Target, a cupin domain-containing protein from Phyllobacterium: MPNVISVHPLVVQAGPRVLSSGDPFAKARVVVFSAEDKIVAGSCGLASGTSGSTSYPHHELIIVRGGKLILDDGIRVVTLVQGSVAVVPQGISVGWSADVLAKWDFMSFAGEADPAAKETGIVLFDLDAPRPPSASPSAELLISAEPRCQNRRWYVDPSGEWTAGVWSSTPYHRRPMNYVYYEMMHMLEGQVEIGDGNGEDTIWSPGKTCLLPKGASLAWNSREDVLKIYGTWRPS

Starting minibinder: DKEELFDQMIEILESQLEELESKKGKGNEDYDKGIKEYEKKLEKMKEMASNPDVDVDKFEDKFLLLFIMFNEILDLFD

Predicted starting complex, target first:
């Protein structure tokens, strides 16, 4: 039975993986998880340098932990520094340059190119943007009172299966739920205990990133307000 | 545990060095030079790992740089 996988800090390597031959960062990736020839998650470290533009071979959520990553999508130059969050849609033309060591957590999805993104480019998250109310856990799973959850989707791929955004919740505790999707989550505020309910829970606190794999049975216990970045792939 | 984390990272880098060394002498001169430089940096990381005051983020930075170097060296083999 699969369990939570640490993306940051790096504690395990899932094995060498190259997403595709067109990946401009293939040599810079430390892959910790991959599945179904569709998703990859891990950390990326990029020494200083530049590259010309290439067609981006997958959708990618980027959460920068340090250094400076500069992306040029032909529409604008986007500068990503510690705390920056962005999606690079599949199919857009992207060049890059980097400072001493740009480092980020990533989740990628090899889907279909997004033709609309050629006009809108890289999606830069605004973490201060309001988040509308969203669904809470089903009542049959709740151990605690029902929380109030909020969500803002910043990107949805053309198939509708891969989404990335920002989610928050008041405290709650729920029984293990069977995950029918893959999620990478990065904690911005608060902490959460995640595990199978057998007392081997792991704690995810601000600055940490994990992957919740499809097929896992995981409980959620947060005792304070939490805020996270997510990337989710729900296969149809 | 910080010590366990550093040990796991070192183990990955040692496995990479073993892979590079398995191809030594079959590539060009720059490949063999790259292996020597990688080994030198890995030894410095092992020394760093024995220091209880080392910051986890700083150690991870070195790990990522060596991971990049590994891939650059493999390209020289072609």
């Amino acid at each position: 039975m699969p369990n939570v996988i640490s993306v940051h800090p790096l504690v395990v390597q899932a094995g060498p993986r190259v997403l595709s031959s067109g990946d401009p960062f293939a040599k810079a990736r430390v892959v910790v998880f991959s599945a179904e020839d569709k998703i990859v998650a891990g950390s990326c470290g990029l020494a200083s340098g530049t590259s010309g533009s290439t067609s981006y071979p997958h959708h990618e959520l980027i959460i920068v932990r340090g250094g400076k990553l500069i992306l040029d999508d032909g529409i604008r130059v986007v500068t990503l520094v510690q705390g920056s969050v962005a999606v690079v849609p599949q199919g857009i033309s992207v060049g890059w340059s980097a400072d001493v060591l740009a480092k980020w957590d990533f989740m990628s999805f090899a889907g279909e190119a997004d033709p609309a993104a050629k006009e809108t480019g890289i999606v830069l998250f605004d973490l201060d943007a309001p988040r509308p109310p969203s669904a809470s856990p089903s009542a049959e799973l709740l151990i605690s009172a029902e929380p109030r959850c909020q969500n803002r989707r910043w990107y949805v791929d053309p198939s509708g299966e891969w989404t990335a955004g920002v989610w928050s919740s008041t405290p709650y505790h729920r029984r293990p739920m069977n995950y029918v999707y893959y999620e990478m989550m990065h904690m911005l505020e608060g902490q959460v205990e995640i595990g199978d309910g057998n007392g081997e829970d792991t704690i995810w606190s601000p600055g940490k990133t994990c992957l919740l794999p499809k097929g896992a049975s995981l409980a959620w216990n947060s005792r304070e307000d939490v805020l996270k970045i997510y990337g989710t792939w729900r296969p149809s | 545990d910080k010590e366990e984390l550093f040990d796991q990272m070192i183990e990955i880098l040692e496995s990479q060095l073993e892979e590079l060394e398995s191809k030594k002498g079959k590539g060009n001169e720059d490949y063999d030079k790259g292996i020597k430089e990688y080994e030198k940096k890995l030894e410095k990381m092992k020394e760093m790992a024995s220091n209880p005051d080392v910051d986890v983020d700083k150690f991870e930075d070195k790990f990522l740089l060596l991971f990049i170097m590994f891939n650059e060296i493999l390209d020289l083999f072609d």

All structures and binding effects described here are computed rather than measured, and may be mistaken.

## Design 1

Leu64Thr, in the binder's third helix, gave a poorer predicted binder than the starting sequence. Leu64 had rested against Val30 and Gly45 on the target's strands, whereas the threonine variant could not be placed reliably on the target. A short, polar side chain probably covered this nonpolar patch less well. The starting sequence remained the parent.

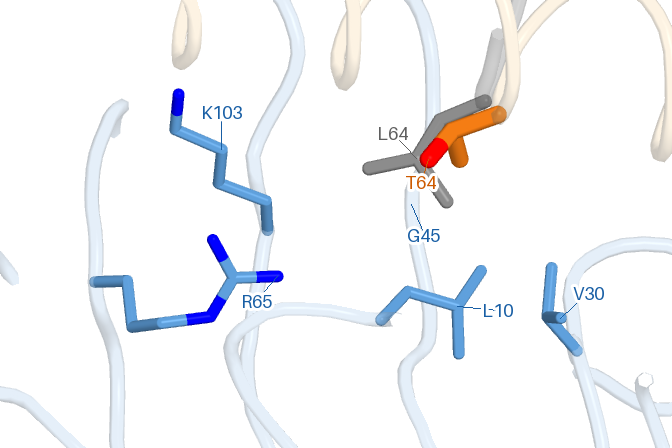
Leu64Thr near target Leu10, Val30, Gly45, Arg65 and Lys103, with the old side chain in gray, the new one in orange and target residues in blue. In every panel, a dashed line is a polar contact in that particular model; only those that persist from model to model count as bonds in the text.

## Design 2

At the same position, Leu64Phe was predicted to be advantageous. The ring kept leucine's contacts with target Val30 and Gly45 and extended to Ser43, Cys44, Leu101 and Lys103. Glycine has no side chain, so the strand probably offered a flat surface that suited a broad aromatic face. Among other shifts, binder Asp57 gained a salt bridge to target Lys103. This design became the parent sequence.

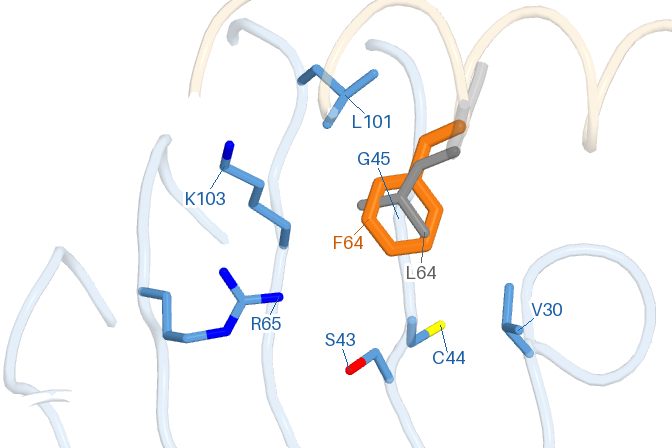
Leu64Phe beside target Val30, Ser43, Cys44, Gly45, Arg65, Leu101 and Lys103.

## Design 3

Asn71His, farther along the third helix, left predicted binding about the same. Asparagine had touched target Lys27 and hydrogen-bonded to its backbone. Histidine kept the contact without the bond, suggesting that the bond was dispensable or that the ring compensated for it. The edit was not kept.

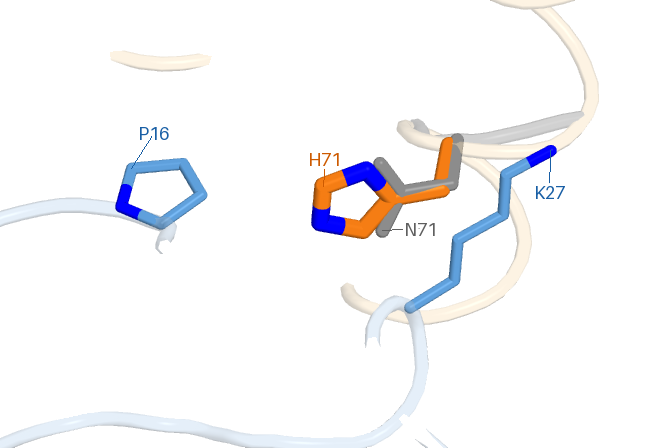
Asn71His with target Pro16 and Lys27.

## Design 4

Phe63Leu was predicted to be damaging. Phenylalanine had spanned target Leu10 and Val30, but leucine reached only Leu10. Binder Ile12 and Phe67 also lost contacts, as did Asp57. The larger ring seemed necessary to link the target's loop and strand in one hydrophobic patch, and Phe63 stayed.

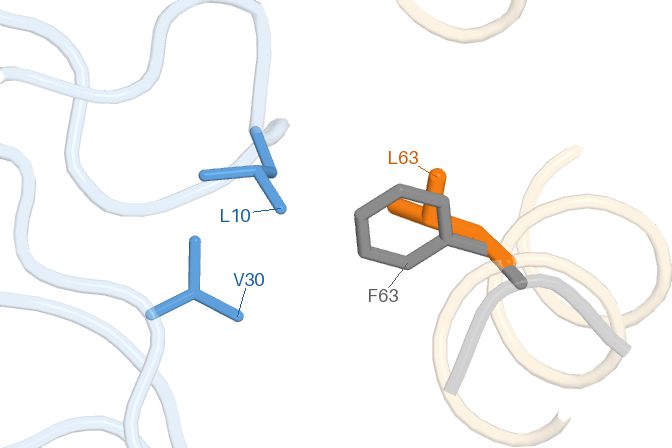
Phe63Leu with target Leu10 and Val30.

## Design 5

Together, Leu65Glu and Phe67Met made a poorer predicted binder. Binder Leu65 had lain against target Leu101, and Phe67 against target Arg29 and Val30. Glutamate only grazed Leu101, and methionine only brushed Val30. A charge beside a nonpolar residue or a more flexible side chain at 67 could have been responsible, but the effects were not separated. Both edits were dropped.

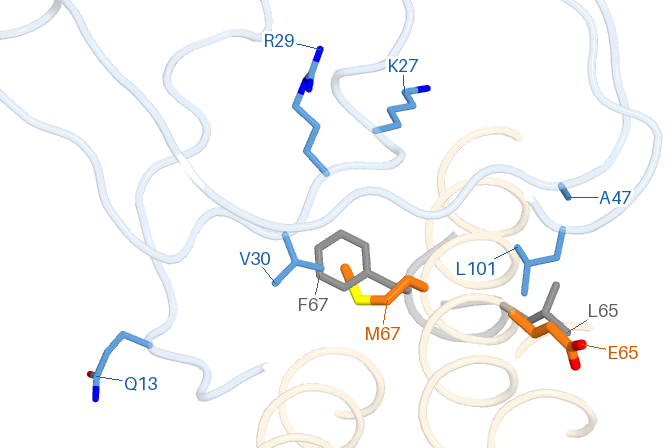
Leu65Glu and Phe67Met among target Gln13, Lys27, Arg29, Val30, Ala47 and Leu101.

## Design 6

Leu5Ile and Glu19Asp, both in the first helix, were predicted to be tolerated, with no clear gain. Isoleucine retained leucine's contact with target Pro9 but not with Leu10. Neither acid at binder position 19 engaged the target consistently. These conservative edits appeared to lie at the margin of the interface, and the parent sequence was unchanged.

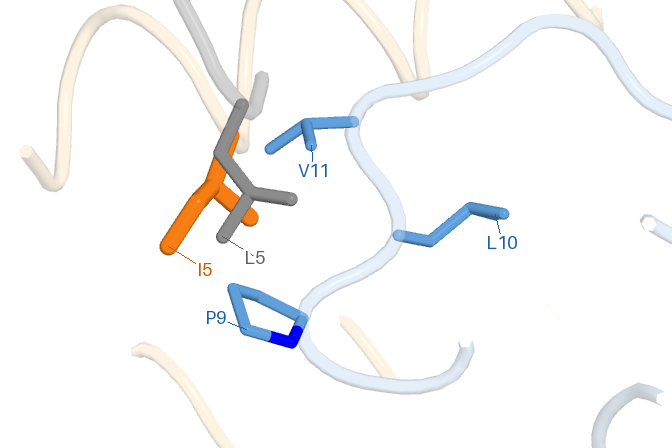
Leu5Ile beside target Pro9, Leu10 and Val11.

## Design 7

Shortening an acid in the third helix, Glu60Asp, produced a poorer predicted binder. Aspartate preserved the salt bridges to target Arg65 and Lys103 but lost glutamate's close packing against Lys103. Binder Phe63 also parted from target Val30, although new contacts formed with target Gln13, Ala14 and Arg17. The shorter acid may have reached its partners only by shifting the helix. Glu60 was retained.

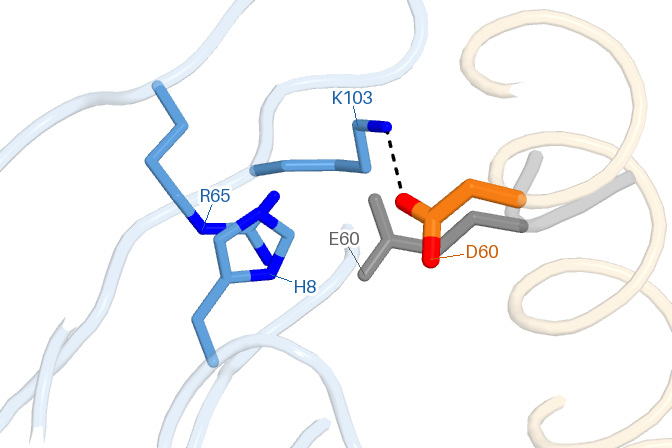
Glu60Asp with target His8, Arg65 and Lys103.

## Design 8

Asp61Met made no appreciable difference to predicted binding. It exchanged a salt bridge to target Lys103 for nonpolar contact with target Leu101, while binder Asn71 and Leu74 picked up target Arg17. With binder Asp57 and Glu60 still available to pair with the lysine, this acid was probably replaceable. The edit was not carried forward.

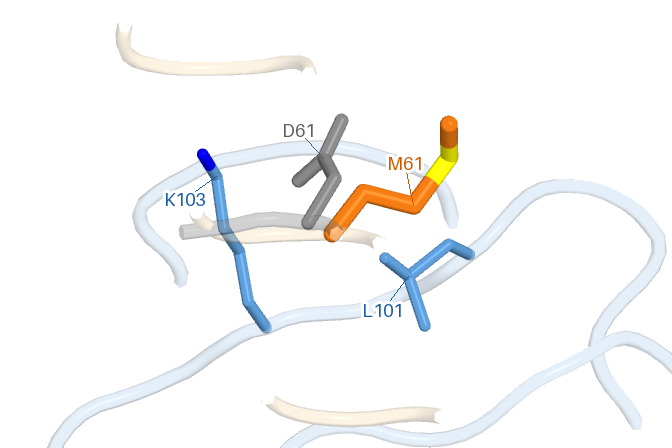
Asp61Met between target Leu101 and Lys103.

## Design 9

The combination of Met9Lys and Glu60Ser was predicted to be severely damaging, and no dependable bound arrangement emerged. In the parent sequence, Met9 had lightly touched target Leu10, while Glu60 paired with target Arg65 and Lys103. Serine could not form those salt bridges, and lysine brought a charge near a hydrophobic patch. Either could have contributed, and neither was kept.

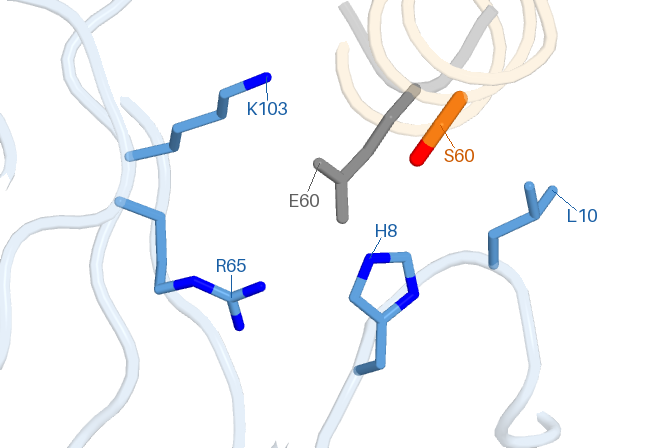
Glu60Ser near target His8, Leu10, Arg65 and Lys103.

## Design 10

With Asp57Trp, the design was a far poorer predicted binder. Tryptophan lay against target His8 instead of forming aspartate's salt bridge to target Lys103. Binder Gln8, Ile12 and Phe63 lost contact with target Val11, Leu10 and Val30, respectively. The bulky ring may therefore have disturbed the wider fit as well as removing a charge. Asp57 stayed.

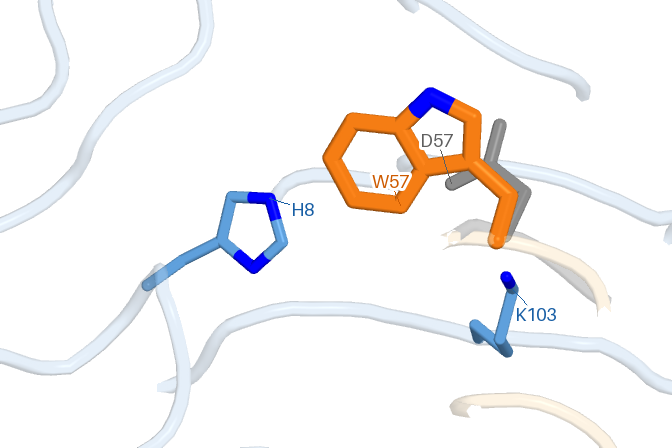
Asp57Trp with target His8 and Lys103.

## Design 11

Leu65Ala with Phe67Ile was predicted to be neutral overall. Alanine gave up the contact with target Leu101, while isoleucine held target Val30 but not Arg29, and binder Ile68 gained target Ala28. Neither original side chain therefore seemed essential, although opposing effects could have cancelled. The parent sequence stood.

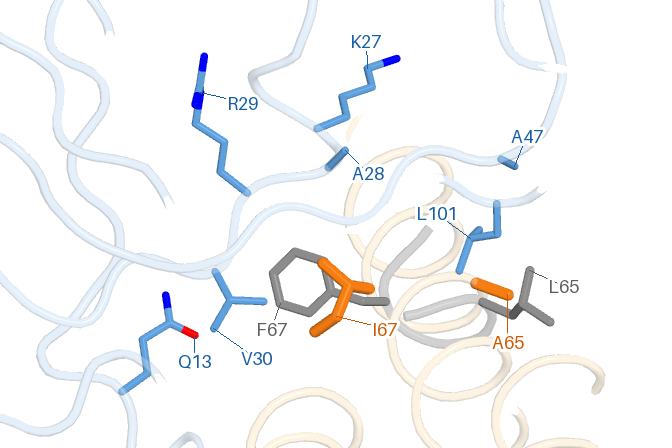
Leu65Ala and Phe67Ile among target Gln13, Lys27, Ala28, Arg29, Val30, Ala47 and Leu101.

## Design 12

Pairing Phe64Leu with Phe70Met gave a much poorer predicted binder. Of the broad target surface covered by Phe64, leucine retained only Val30. Methionine at 70 lost the ring's contact with target Arg17. Design 2 had already favored phenylalanine over leucine at 64, so the reversal probably explained part of the decline, leaving the share of Phe70Met unknown. Both edits were discarded.

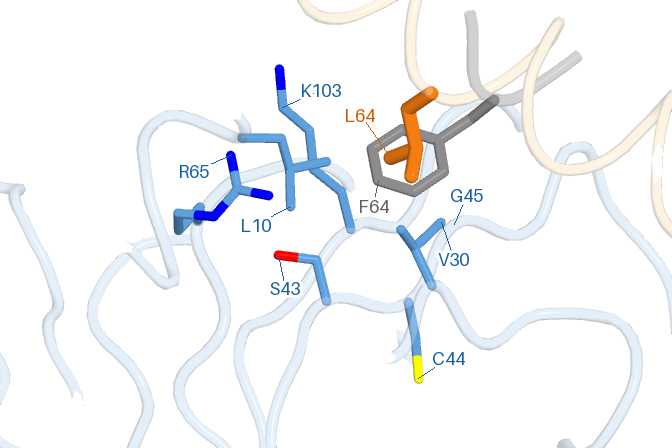
Phe64Leu with target Leu10, Val30, Ser43, Cys44, Gly45, Arg65 and Lys103.

## Design 13

Ile12Tyr in the first helix and Ile68Leu in the third yielded a better predicted binder. Position 12 moved from target Leu10 to Val12 and Gln13 in the same loop. Leu68 kept isoleucine's contacts with target Leu46 and Ala47 and added Ala28 and Gly45, perhaps because branching farther from the backbone suited these small residues. Binder Phe63 and Phe64 also gained target Val12 and Leu10, respectively.

The Asp57 salt bridge disappeared, suggesting that its loss alone did not explain design 10. Neither edit could be credited separately, and both entered the parent sequence.

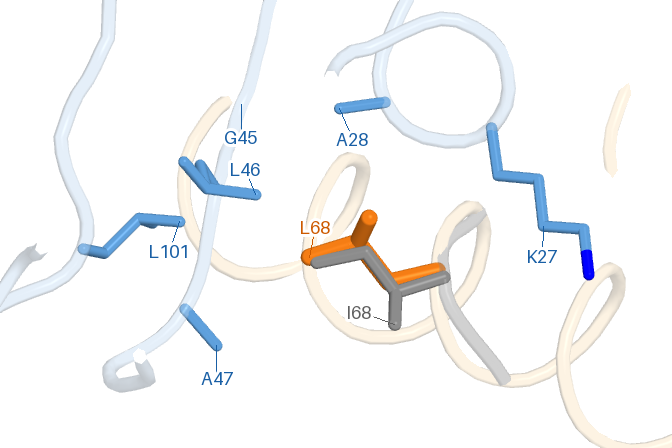
Ile68Leu with target Lys27, Ala28, Gly45, Leu46, Ala47 and Leu101.

## Design 14

Phe64Arg was predicted to be highly damaging. Phenylalanine had covered target Leu10, Val30, Ser43, Cys44, Gly45, Leu101 and Lys103, but with arginine the complex could not be modelled convincingly. A positive charge on this largely nonpolar surface, close to target Lys103, was probably unfavorable. Phe64 was kept.

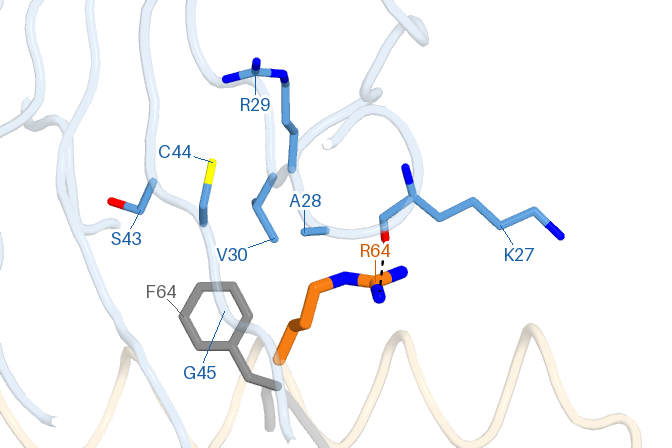
Phe64Arg near target Lys27, Ala28, Arg29, Val30, Ser43, Cys44 and Gly45.

## Design 15

On its own, Phe67Val was predicted to be advantageous. Phenylalanine had touched target Ala28, Arg29 and Val30, whereas valine touched only Val30. Elsewhere, binder Glu60 gained close packing against target Lys103, and Leu5 lost target Val11. The contacts did not readily explain the improvement. A compact, branched side chain may have let the helix settle, which would fit the tolerance of isoleucine in design 11. This became the parent sequence.

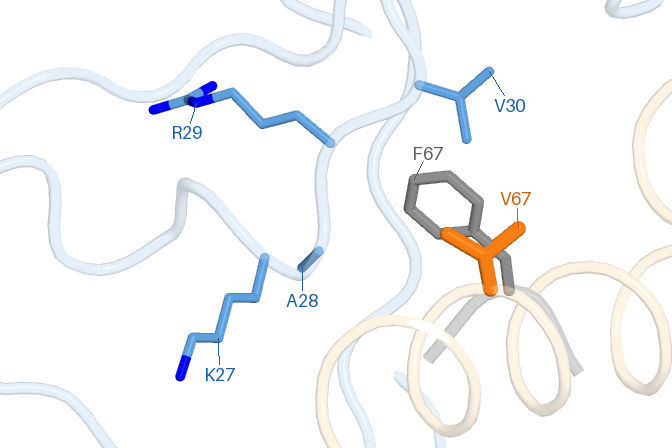
Phe67Val beside target Lys27, Ala28, Arg29 and Val30.

## Design 16

Val56Tyr and Leu74Met, toward opposite ends of the third helix, made a better predicted binder. Valine had made no consistent target contact, but tyrosine lay against target His8 and Pro9 and hydrogen-bonded to the backbone of Leu10. Methionine, like leucine, only skimmed target Arg17. The contacts pointed to tyrosine as the likelier contributor, though it was not tested alone. Both edits were kept.

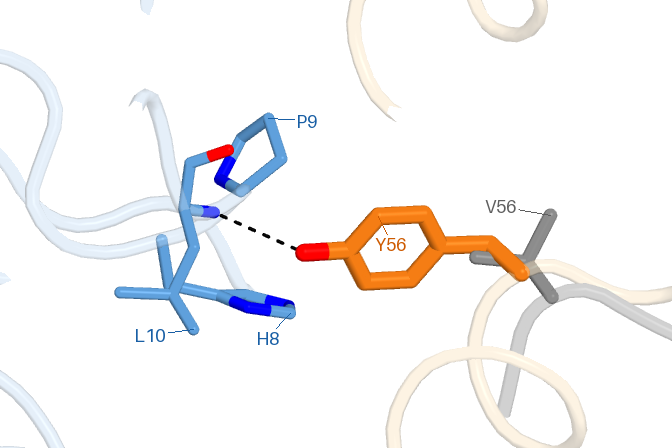
Val56Tyr with target His8, Pro9 and Leu10.

## Final sequence

Design 16 was the best overall and a far better predicted binder than the start, with a confidently modelled interface. It carried Ile12Tyr, Val56Tyr, Leu64Phe, Phe67Val, Ile68Leu and Leu74Met.

Final minibinder: DKEELFDQMIEYLESQLEELESKKGKGNEDYDKGIKEYEKKLEKMKEMASNPDVDYDKFEDKFFLLVLMFNEIMDLFD

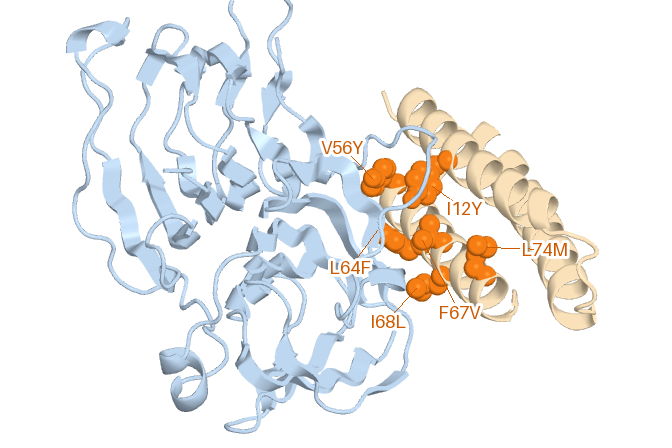
The whole final complex, with the target in pale blue, the binder in pale orange and side chains differing from the start as orange spheres.

## What the predictions favored

The predictions favored a hydrophobic face on the binder's third helix, centered on target Leu10, Val30 and the strand around Gly45. Phenylalanine was preferred at binder positions 63 and 64, with compact valine beside them at 67. Leu68 against target Ala28, Leu46 and Ala47, and Tyr12 and Tyr56 along target residues 8 to 13, extended the interface, though each arrived with another edit.

Beside this face, target Arg65 and Lys103 favored an acid of glutamate's length at binder position 60. Asp57 and Asp61 also paired with Lys103 in the final model, while Asn71 and Asp75 met target Lys27. Binder positions 61 and 71 each accepted a different chemistry.

The predictions argued against smaller, polar or positively charged residues at 64, leucine at 63, a shortened acid at 60 and bulky tryptophan at 57. They also disfavored the pairs Met9Lys with Glu60Ser and Leu65Glu with Phe67Met, each of which put a charge beside a target leucine.